Interviewer: The target is a methyltransferase small domain-containing protein: MPSLNDPRLDVLVSLGNWLRGQDYRFVTVTPATHERVNARPENRMARDLAGIFGWSRAFAGESLPADWLTLLAGADLIRREADGWRSQVRVSSLGEQLFVHSAFPTLAADAVFFGPDTYRFDRLIRSHLASSDPARIRRAADIGCGAGPGAIRIAMACPDAEVHGLDINPAALDLARVNAALAGVGNLTLARSDLLSQAPGRFDLIVANPPYLLDASERAYRHGGGMLGAGLSLAIVDAALERLEAGGSLLLYTGVAMVEGGDPFLARIRERLASREWDWDYQELDPDVFAEELDSPAYREAERIAVVGLRVTRSA

The starting design is a 64-residue minibinder: MTEEEALARVDEIFAEIAEELREEIEAPGPGESLQAQAYRIHQVYYKMNYAKNETKRAVEKYFS

Co-folded model of the target and the binder:
């Protein structure tokens, strides 16, 4: 594999390849599940590689080959603690690929998220690709690409496409470079970008999985009952509607706060797509996720948070 | 105090703190893009939820 010209990232690529050779598998669970499982006394220390690199458990130095311990410590990818070591990254399975992302808990300001929604987002992309001709996808973008799972899925399925992975977080883009190398994709361009600002032109496929947040600018003051806005998700829709090729599609996976038995996000989507120019489909993929987020002030008026999948295709 | 009452009180305390800090958390920074704002606010609420859940786990252990 060619060098990424960053010793720390090169060690991560080597680690991922080594773990693949060990038949390593780990499915990223919700934070609540992670905390609950790790709180069991028998799980205080890692007993295998998944305990080290998946569950973020403390481990004894003897749990890794000595050369790996030395290499990872020298790259600041594991750190000494009172009772052993702890990995500073996680490695998770998605299909046949491994993805490096942030250690649990994801408390750093630049933390890179990879979790259950990532698996559902991948399924949304795979479903679209199965129902379309991959050869028609010449240019694609993943807005807020994180560790790159969306962008890399497209790059593998559409090897002749120019795929853009876009994020504002440099730490995410570094991990996406590692993950692209692990997947062996060469048609992926990674760039720091506010939405599509650094990727000019039009796209045959745009995908996005933004964080589940209310837009603070639309919600800052709502007297008499707030309609909860999904400002980032709507901004992504607006950007995509300007940038799709004829026959091109947007796939948006996002959380939606449901208020008073209604779907305020869907109302905004209907307004934007009220033209014969757009063929679109909107589904609640999961009617109830992230119950603990309902405790935050941002979601005080929400009855539930659903996960929706929106597909928008510009008419040919 | 029952375990259920203690857990409910923890939820109440964290909800009160979140409401008190809401405007400060959600205020956009100078020149902060919509993506940067969303990531920052998400991370703050994630940290608060993590602290709350660790506290509730300690309560559950006390009553076990």
């Amino acid at each position: 594999m060619p060098s990424l010209n960053d010793p720390r990232l090169d060690v991560l690529v080597s680690l991922g390849n080594w773990l693949r050779g060990q038949d390593y598998r780990f499915v990223t669970v919700t934070p609540a599940t992670h905390e609950r499982v790790n709180a069991r006394p028998e799980n205080r220390m890692a007993r295998d590689l998944a305990g080290i690199f998946g569950w973020s458990r403390a481990f004894a130095g003897e749990s890794l080959p000595a050369d790996w311990l030395t290499l990872l410590a020298g790259a600041d990818l594991i750190r000494r603690e009172a009772d052993g070591w702890r990995s500073q990254v996680r490695v998770s399975s998605l299909g046949e690929q491994l993805f490096v992302h942030s250690a649990f808990p994801t408390l750093a300001a630049d933390a890179v998220f990879f979790g259950p929604d990532t698996y559902r987002f991948d399924r949304l992309i795979r479903s679209h690709l199965a129902s379309s001709d991959p050869a028609r996808i010449r240019r694609a973008a993943d807005i807020g690409c994180g560790a790159g799972p969306g962008a890399i899925r497209i790059a593998m399925a559409c090897p002749d496409a120019e795929v853009h992975g876009l994020d504002i977080n440099p730490a995410a883009l570094d991990l996406a470079r590692v993950n692209a190398a692990l997947a062996g994709v060469g048609n992926l361009t990674l760039a720091r970008s506010d939405l599509l600002s650094q990727a000019p032109g039009r796209f045959d496929l745009i995908v996005a999985n933004p964080p589940y947040l209310l837009d603070a600018s639309e919600r800052a003051y709502r007297h008499g009952g707030g309609m909860l806005g999904a400002g980032l998700s709507l901004a992504i829709v607006d950007a995509a509607l300007e940038r799709l090729e004829a026959g091109g599609s947007l796939l948006l996976y996002t959380g939606v706060a449901m208020v008073e038995g209604g779907d305020p996000f869907l109302a905004r989507i209907r307004e934007r797509l009220a033209s014969r120019e757009w063929d679109w489909d909107y589904q609640e993929l999961d009617p109830d996720v992230f119950a603990e987020e309902l405790d935050s002030p941002a979601y005080r008026e929400a009855e539930r948070i659903a996960v929706v999948g929106l597909r928008v295709t510009r008419s040919a | 105090m029952t375990e259920e009452e203690a857990l409910a009180r923890v939820d109440e305390i964290f909800a009160e703190i979140a409401e008190e800090l809401r405007e400060e958390i959600e205020a956009p920074g100078p020149g902060e893009s919509l993506q940067a704002q969303a990531y920052r606010i998400h991370q703050v609420y994630y940290k608060m939820n993590y602290a709350k859940n660790e506290t509730k786990r300690a309560v559950e252990k006390y009553f076990s």

Where do they meet?

Designer: Binder helix 2 runs from a hydrophobic patch at target I168, L195 and L232, past the loop around T106, to E35. Helix 1 rests against target P297. All structures and outcomes here are computed, not measured.

Interviewer: What would you expect from L34V+Q35R+Q43N?

Designer: Much weaker predicted binding, without a reliable bound arrangement. Originally, binder L34 grazes the target, Q35 sits against the hydrophobic patch, and Q43 hydrogen-bonds to the T106 loop's backbone. Arginine may suit that patch poorly, but the changes aren't separated.

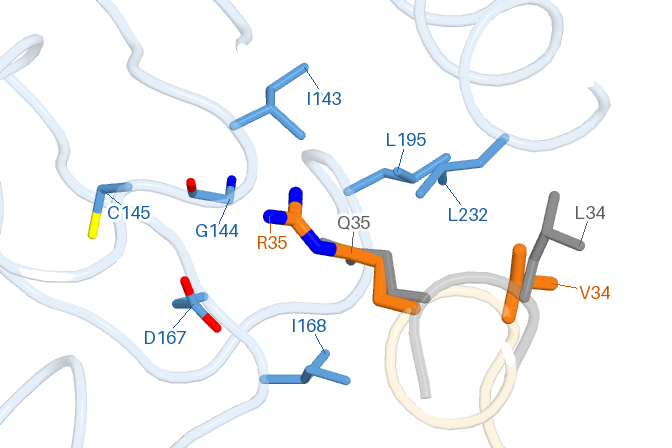
Q35R and L34V overlaid on the earlier pose near target I168 and L232, with old side chains gray, new ones orange and target residues blue. Throughout, dashed lines are the polar contacts of just the one model drawn; the discussion ignores those that don't recur across predictions.

Interviewer: Claim: the A6L variant and the current lead bind about equally. True or false?

Designer: True, as modelled. Neither side chain at this helix 1 position keeps a target contact. The starting design stays.

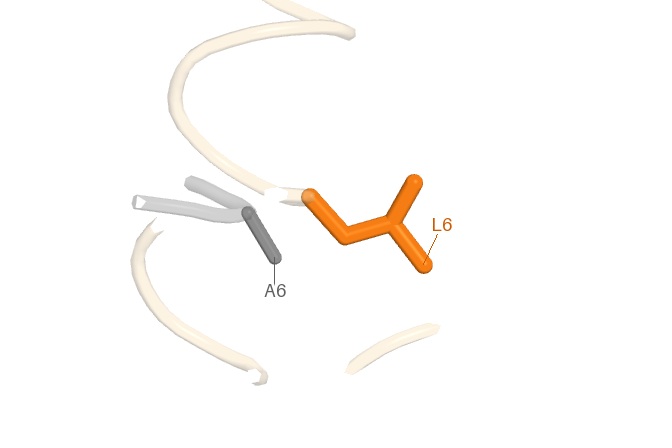
A6L, with no target residue near enough to draw.

Interviewer: True or false: Q35M weakens binding.

Designer: False, predicted binding strengthens, making this the current lead. Methionine gives up glutamine's hydrogen bond to the target L195 backbone, but keeps the patch contacts and adds target D194. A flexible, nonpolar chain probably suits these surroundings better.

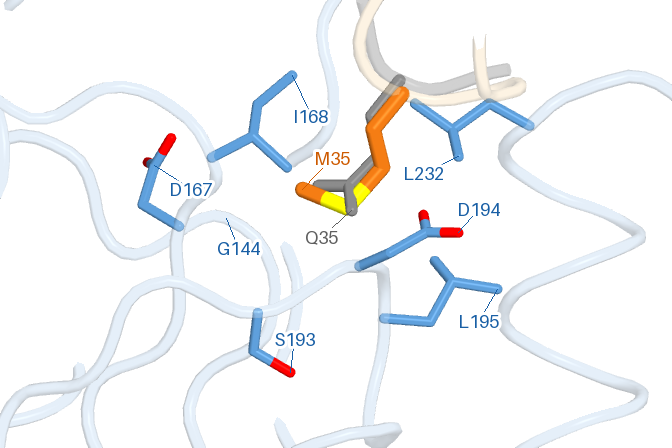
Q35M among target I168, D194, L195 and L232.

Interviewer: What's the outcome of E19L+E26H+E54R?

Designer: No meaningful predicted shift, so none is kept. Binder E19 and E26 lose salt bridges to target R300 and R219, while position 54 sheds a like-charge pairing with target E35. These effects may cancel.

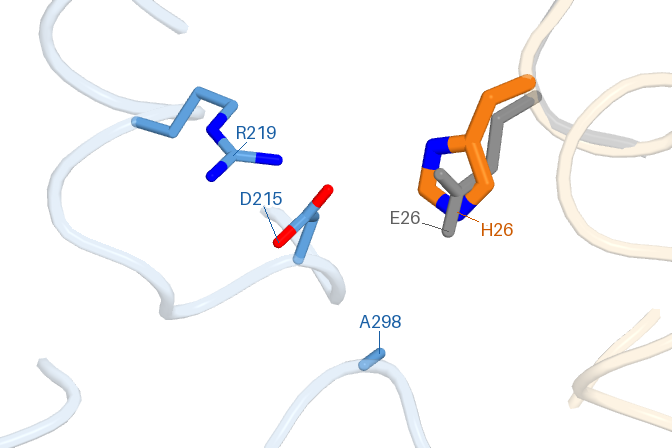
E26H near target D215 and R219.

Interviewer: I wonder whether Y39E makes a weaker binder.

Designer: Yes, weaker in prediction, and it is dropped. Tyrosine hydrogen-bonds to target D167 and lies against I168 and P211. Glutamate only skims the site, and its charge probably sits poorly near D167. Binder Q43 also loses its loop hydrogen bonds.

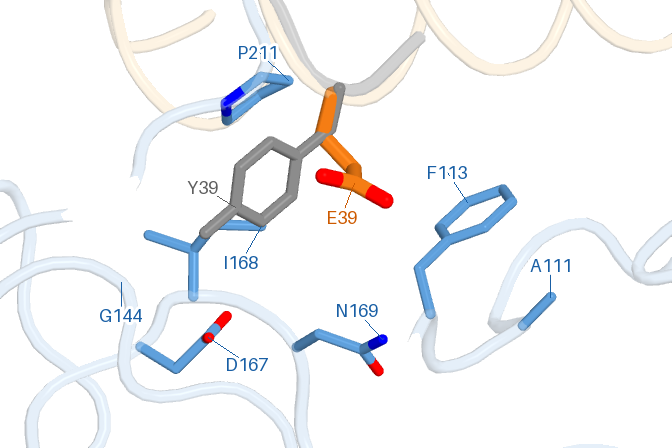
Y39E near target D167, I168 and P211.

Interviewer: Does R22A favour or disfavour binding?

Designer: Neither, as computed, so R22 stays. Alanine still touches target P297. Losing a salt bridge to target D215 may be offset by removing repulsion from R219 and R300.

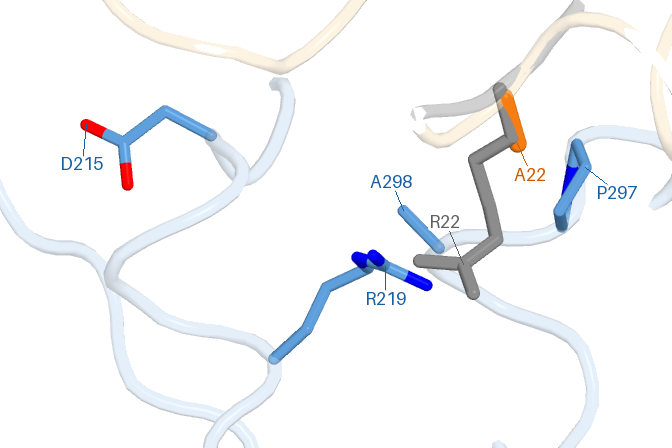
R22A near target D215, R219 and P297.

Interviewer: What would you expect from H42R?

Designer: Stronger predicted binding, and it joins the current lead. Both side chains rest on target F113 and P211, while binder Y46 regains a hydrogen bond to the target T106 backbone. The longer arginine may fit better, though its own contacts don't explain the gain.

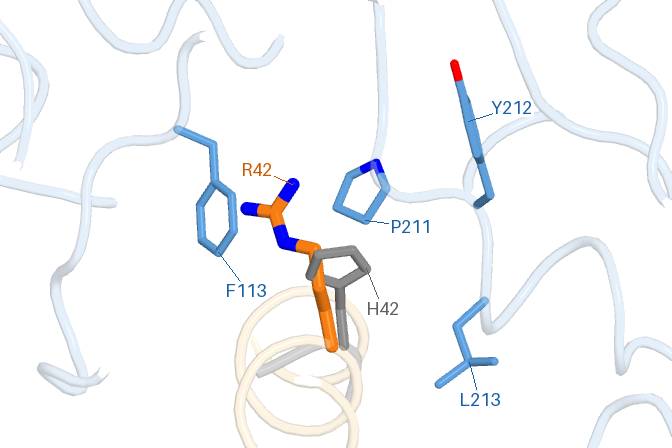
H42R beside target F113 and P211.

Interviewer: Claim: R22E+Y39S+N53E binds about as well as the current lead.

Designer: False, it is predicted to bind worse and is discarded. Binder E22 gains a salt bridge to target R300, but serine loses tyrosine's packing and its bond to target D167. Binder E53 replaces a hydrogen bond to target E35 with a like-charge pairing. Losing the ring plausibly contributes, as in the Y39E round.

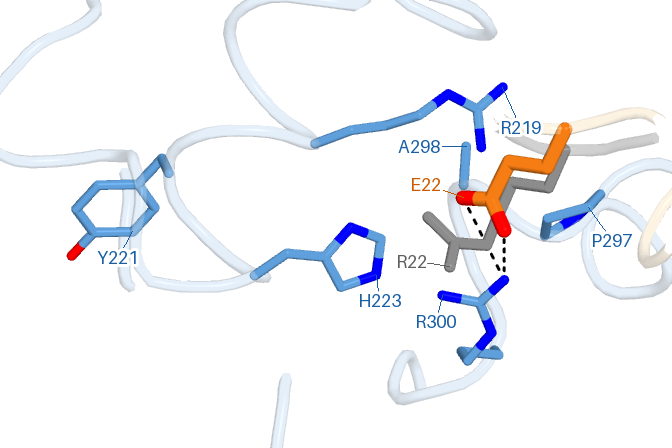
R22E near target P297 and R300.

Interviewer: True or false: E26L+Q43N+R57I weakens binding.

Designer: False, modelled binding improves, and all three carry forward. Binder L26 now leans on target D215. Binder N43 hydrogen-bonds to the target backbone at A109 instead of T106 through A108. Binder I57 forfeits a salt bridge to target E35 but packs along E35, R36 and A39, while binder E60 pairs with R36. No single change can take the credit.

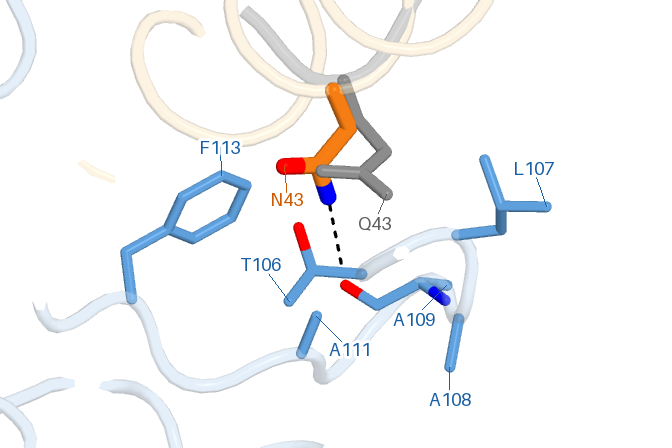
Q43N beside target T106, L107, A108 and A109.

Interviewer: What's the outcome of L34V+Y45R+E54R?

Designer: Little predicted difference, so the current lead stands. Replacing glancing contacts, binder V34 meets target L232, and binder R45 reaches target L213 and Y299 and forms a salt bridge with E293. Binder R54 trades a backbone hydrogen bond and charge repulsion at target E35 for packing. Added contacts need not bring improvement.

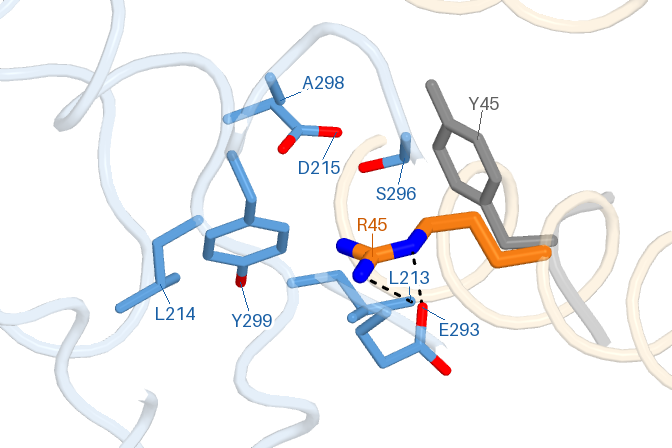
Y45R near target L213, E293 and Y299.

Interviewer: Might K47M make a weaker binder?

Designer: Not weaker, just about equivalent in prediction, so K47 stays. Both side chains lie against target L107, suggesting that lysine's carbon chain matters more here than its charge.

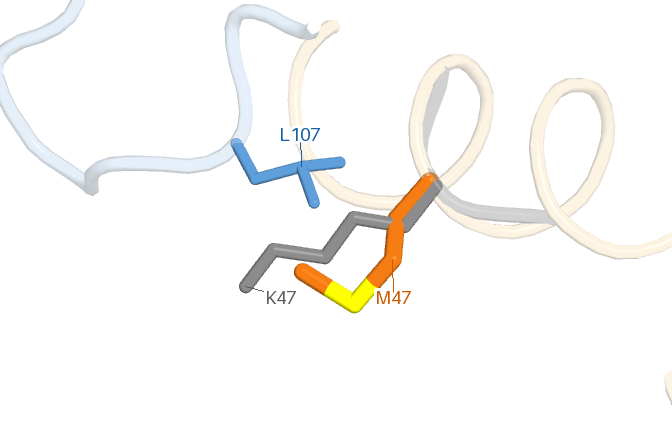
K47M beside target L107.

Interviewer: Comment on whether K61M favours or disfavours binding.

Designer: It strongly disfavours predicted binding and is dropped. Either residue only brushes target A39. Binder E54 loses its backbone hydrogen bond to target E35, but the contacts don't explain so large a fall.

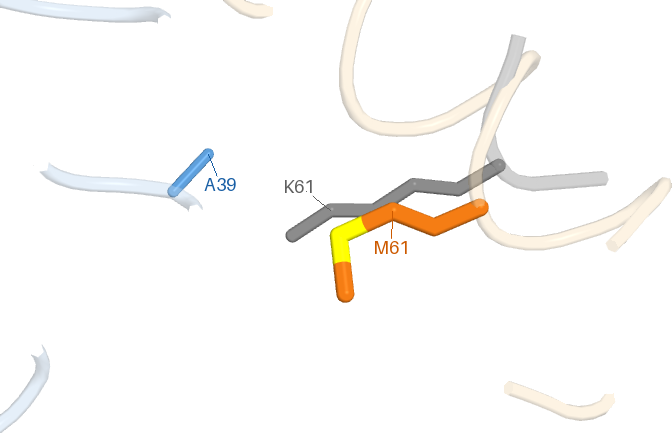
K61M near target A39.

Interviewer: What would you expect from A38S?

Designer: Expect roughly unchanged binding, so alanine stays. Serine keeps the contact with target L232, probably because it is also small.

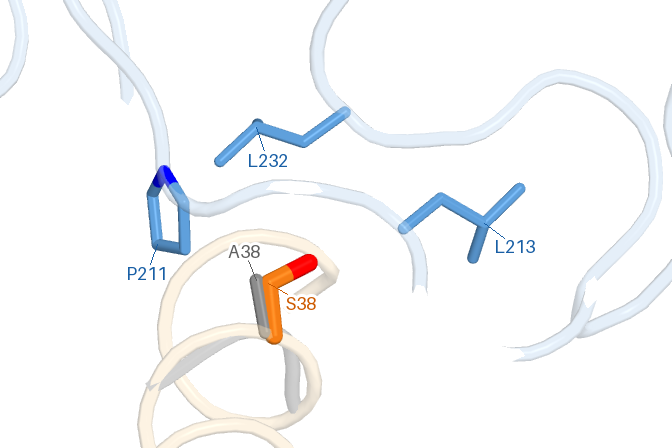
A38S near target P211, L213 and L232.

Interviewer: Claim: E19Q+M35G+Y50F and the current lead bind about equally.

Designer: False, predicted binding is far worse, and nothing is kept. Glycine removes methionine's packing in the hydrophobic patch, and binder Q19 loses the salt bridge to target R300. Binder F50 retains tyrosine's contacts with target E35, F104, P105 and L107. The emptied patch is the likeliest cause, though it isn't isolated.

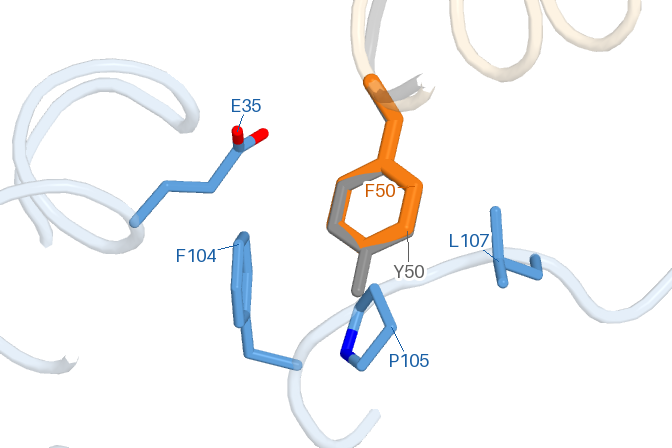
Y50F among target E35, F104, P105 and L107.

Interviewer: True or false: N53F weakens binding.

Designer: False, computed binding barely shifts, and N53 stays. Phenylalanine settles on target A32, which asparagine only grazes, but binder E54 and I57 lose contacts with target E35, perhaps cancelling the gain.

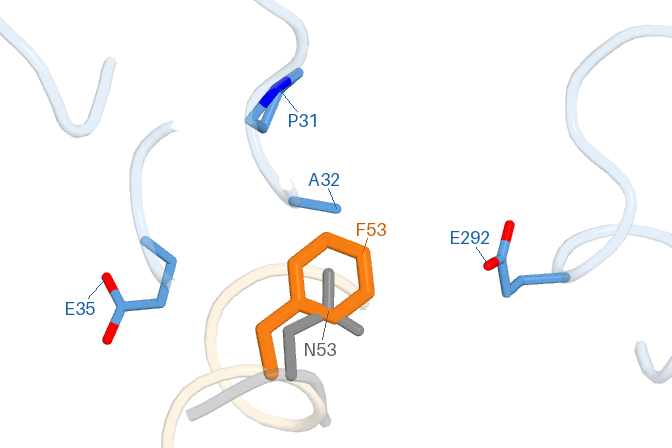
N53F near target A32, E35 and E292.

Interviewer: What's the outcome of A38L?

Designer: A large predicted reduction in binding, so it is rejected. Alanine fits against target L232, whereas the leucine variant finds no dependable placement. Since serine is tolerated, leucine is probably too bulky.

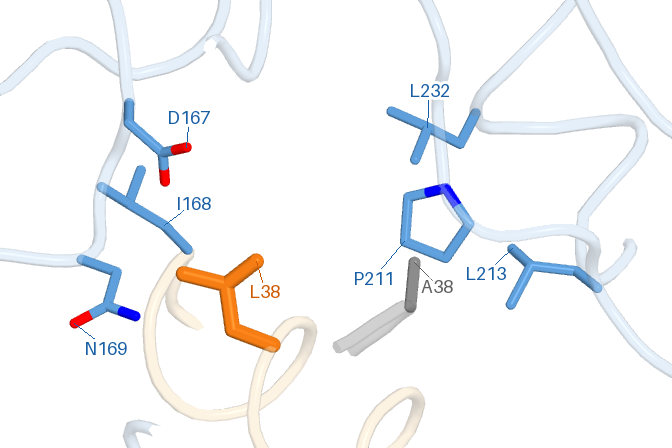
A38L overlaid on the earlier pose near target I168, P211 and L232.

Interviewer: Could you tell me whether L34P+M35E+E54R makes a weaker binder?

Designer: Yes, far weaker in prediction, and it is discarded. The complex is too uncertain to assign new contacts. Proline may disrupt helix 2, and glutamate puts charge where methionine meets the hydrophobic patch. E54R, beside target E35, also appears in neutral rounds, making it a less likely culprit.

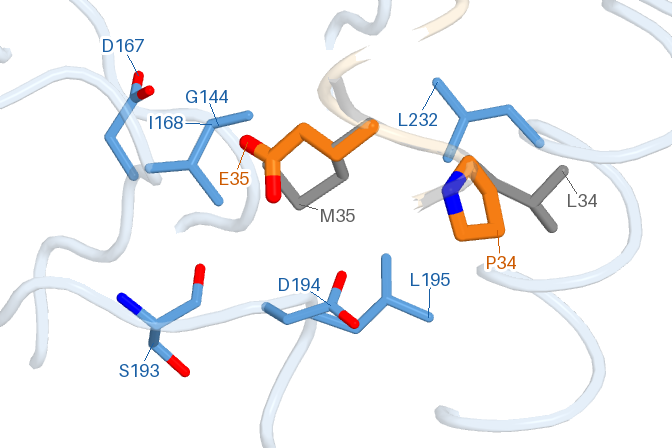
M35E and L34P overlaid on the earlier pose near target I168, D194, L195 and L232.

Interviewer: Which design is best overall?

Designer: The one carrying E26L+Q35M+H42R+Q43N+R57I, predicted to bind far better than the start, with a confidently modelled interface: MTEEEALARVDEIFAEIAEELREEILAPGPGESLMAQAYRIRNVYYKMNYAKNETKIAVEKYFS

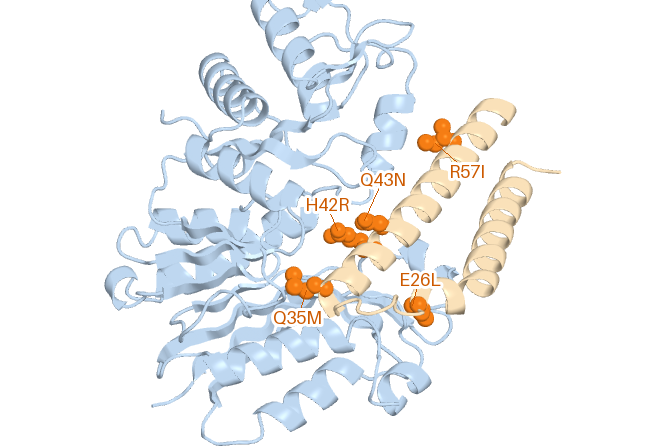
The final complex, with the target pale blue, the binder pale orange and side chains differing from the start as orange spheres.

Interviewer: What does this target want from a binder?

Designer: The predictions favour an interface carried by helix 2. At the hydrophobic patch, that means methionine at binder position 35, a small residue at 38, and tyrosine at 39 reaching target D167. Arginine suits position 42, against target F113 and P211. Aromatic binder residues Y46 and Y50 cover the T106 loop, though neither is changed alone. Binder L26, N43 and I57 are favoured as a set.

The predictions argue against bulk at 38, losing the ring at 39, and K61M. Less certainly, since these come with other changes, they disfavour charge or glycine at 35 and proline at 34.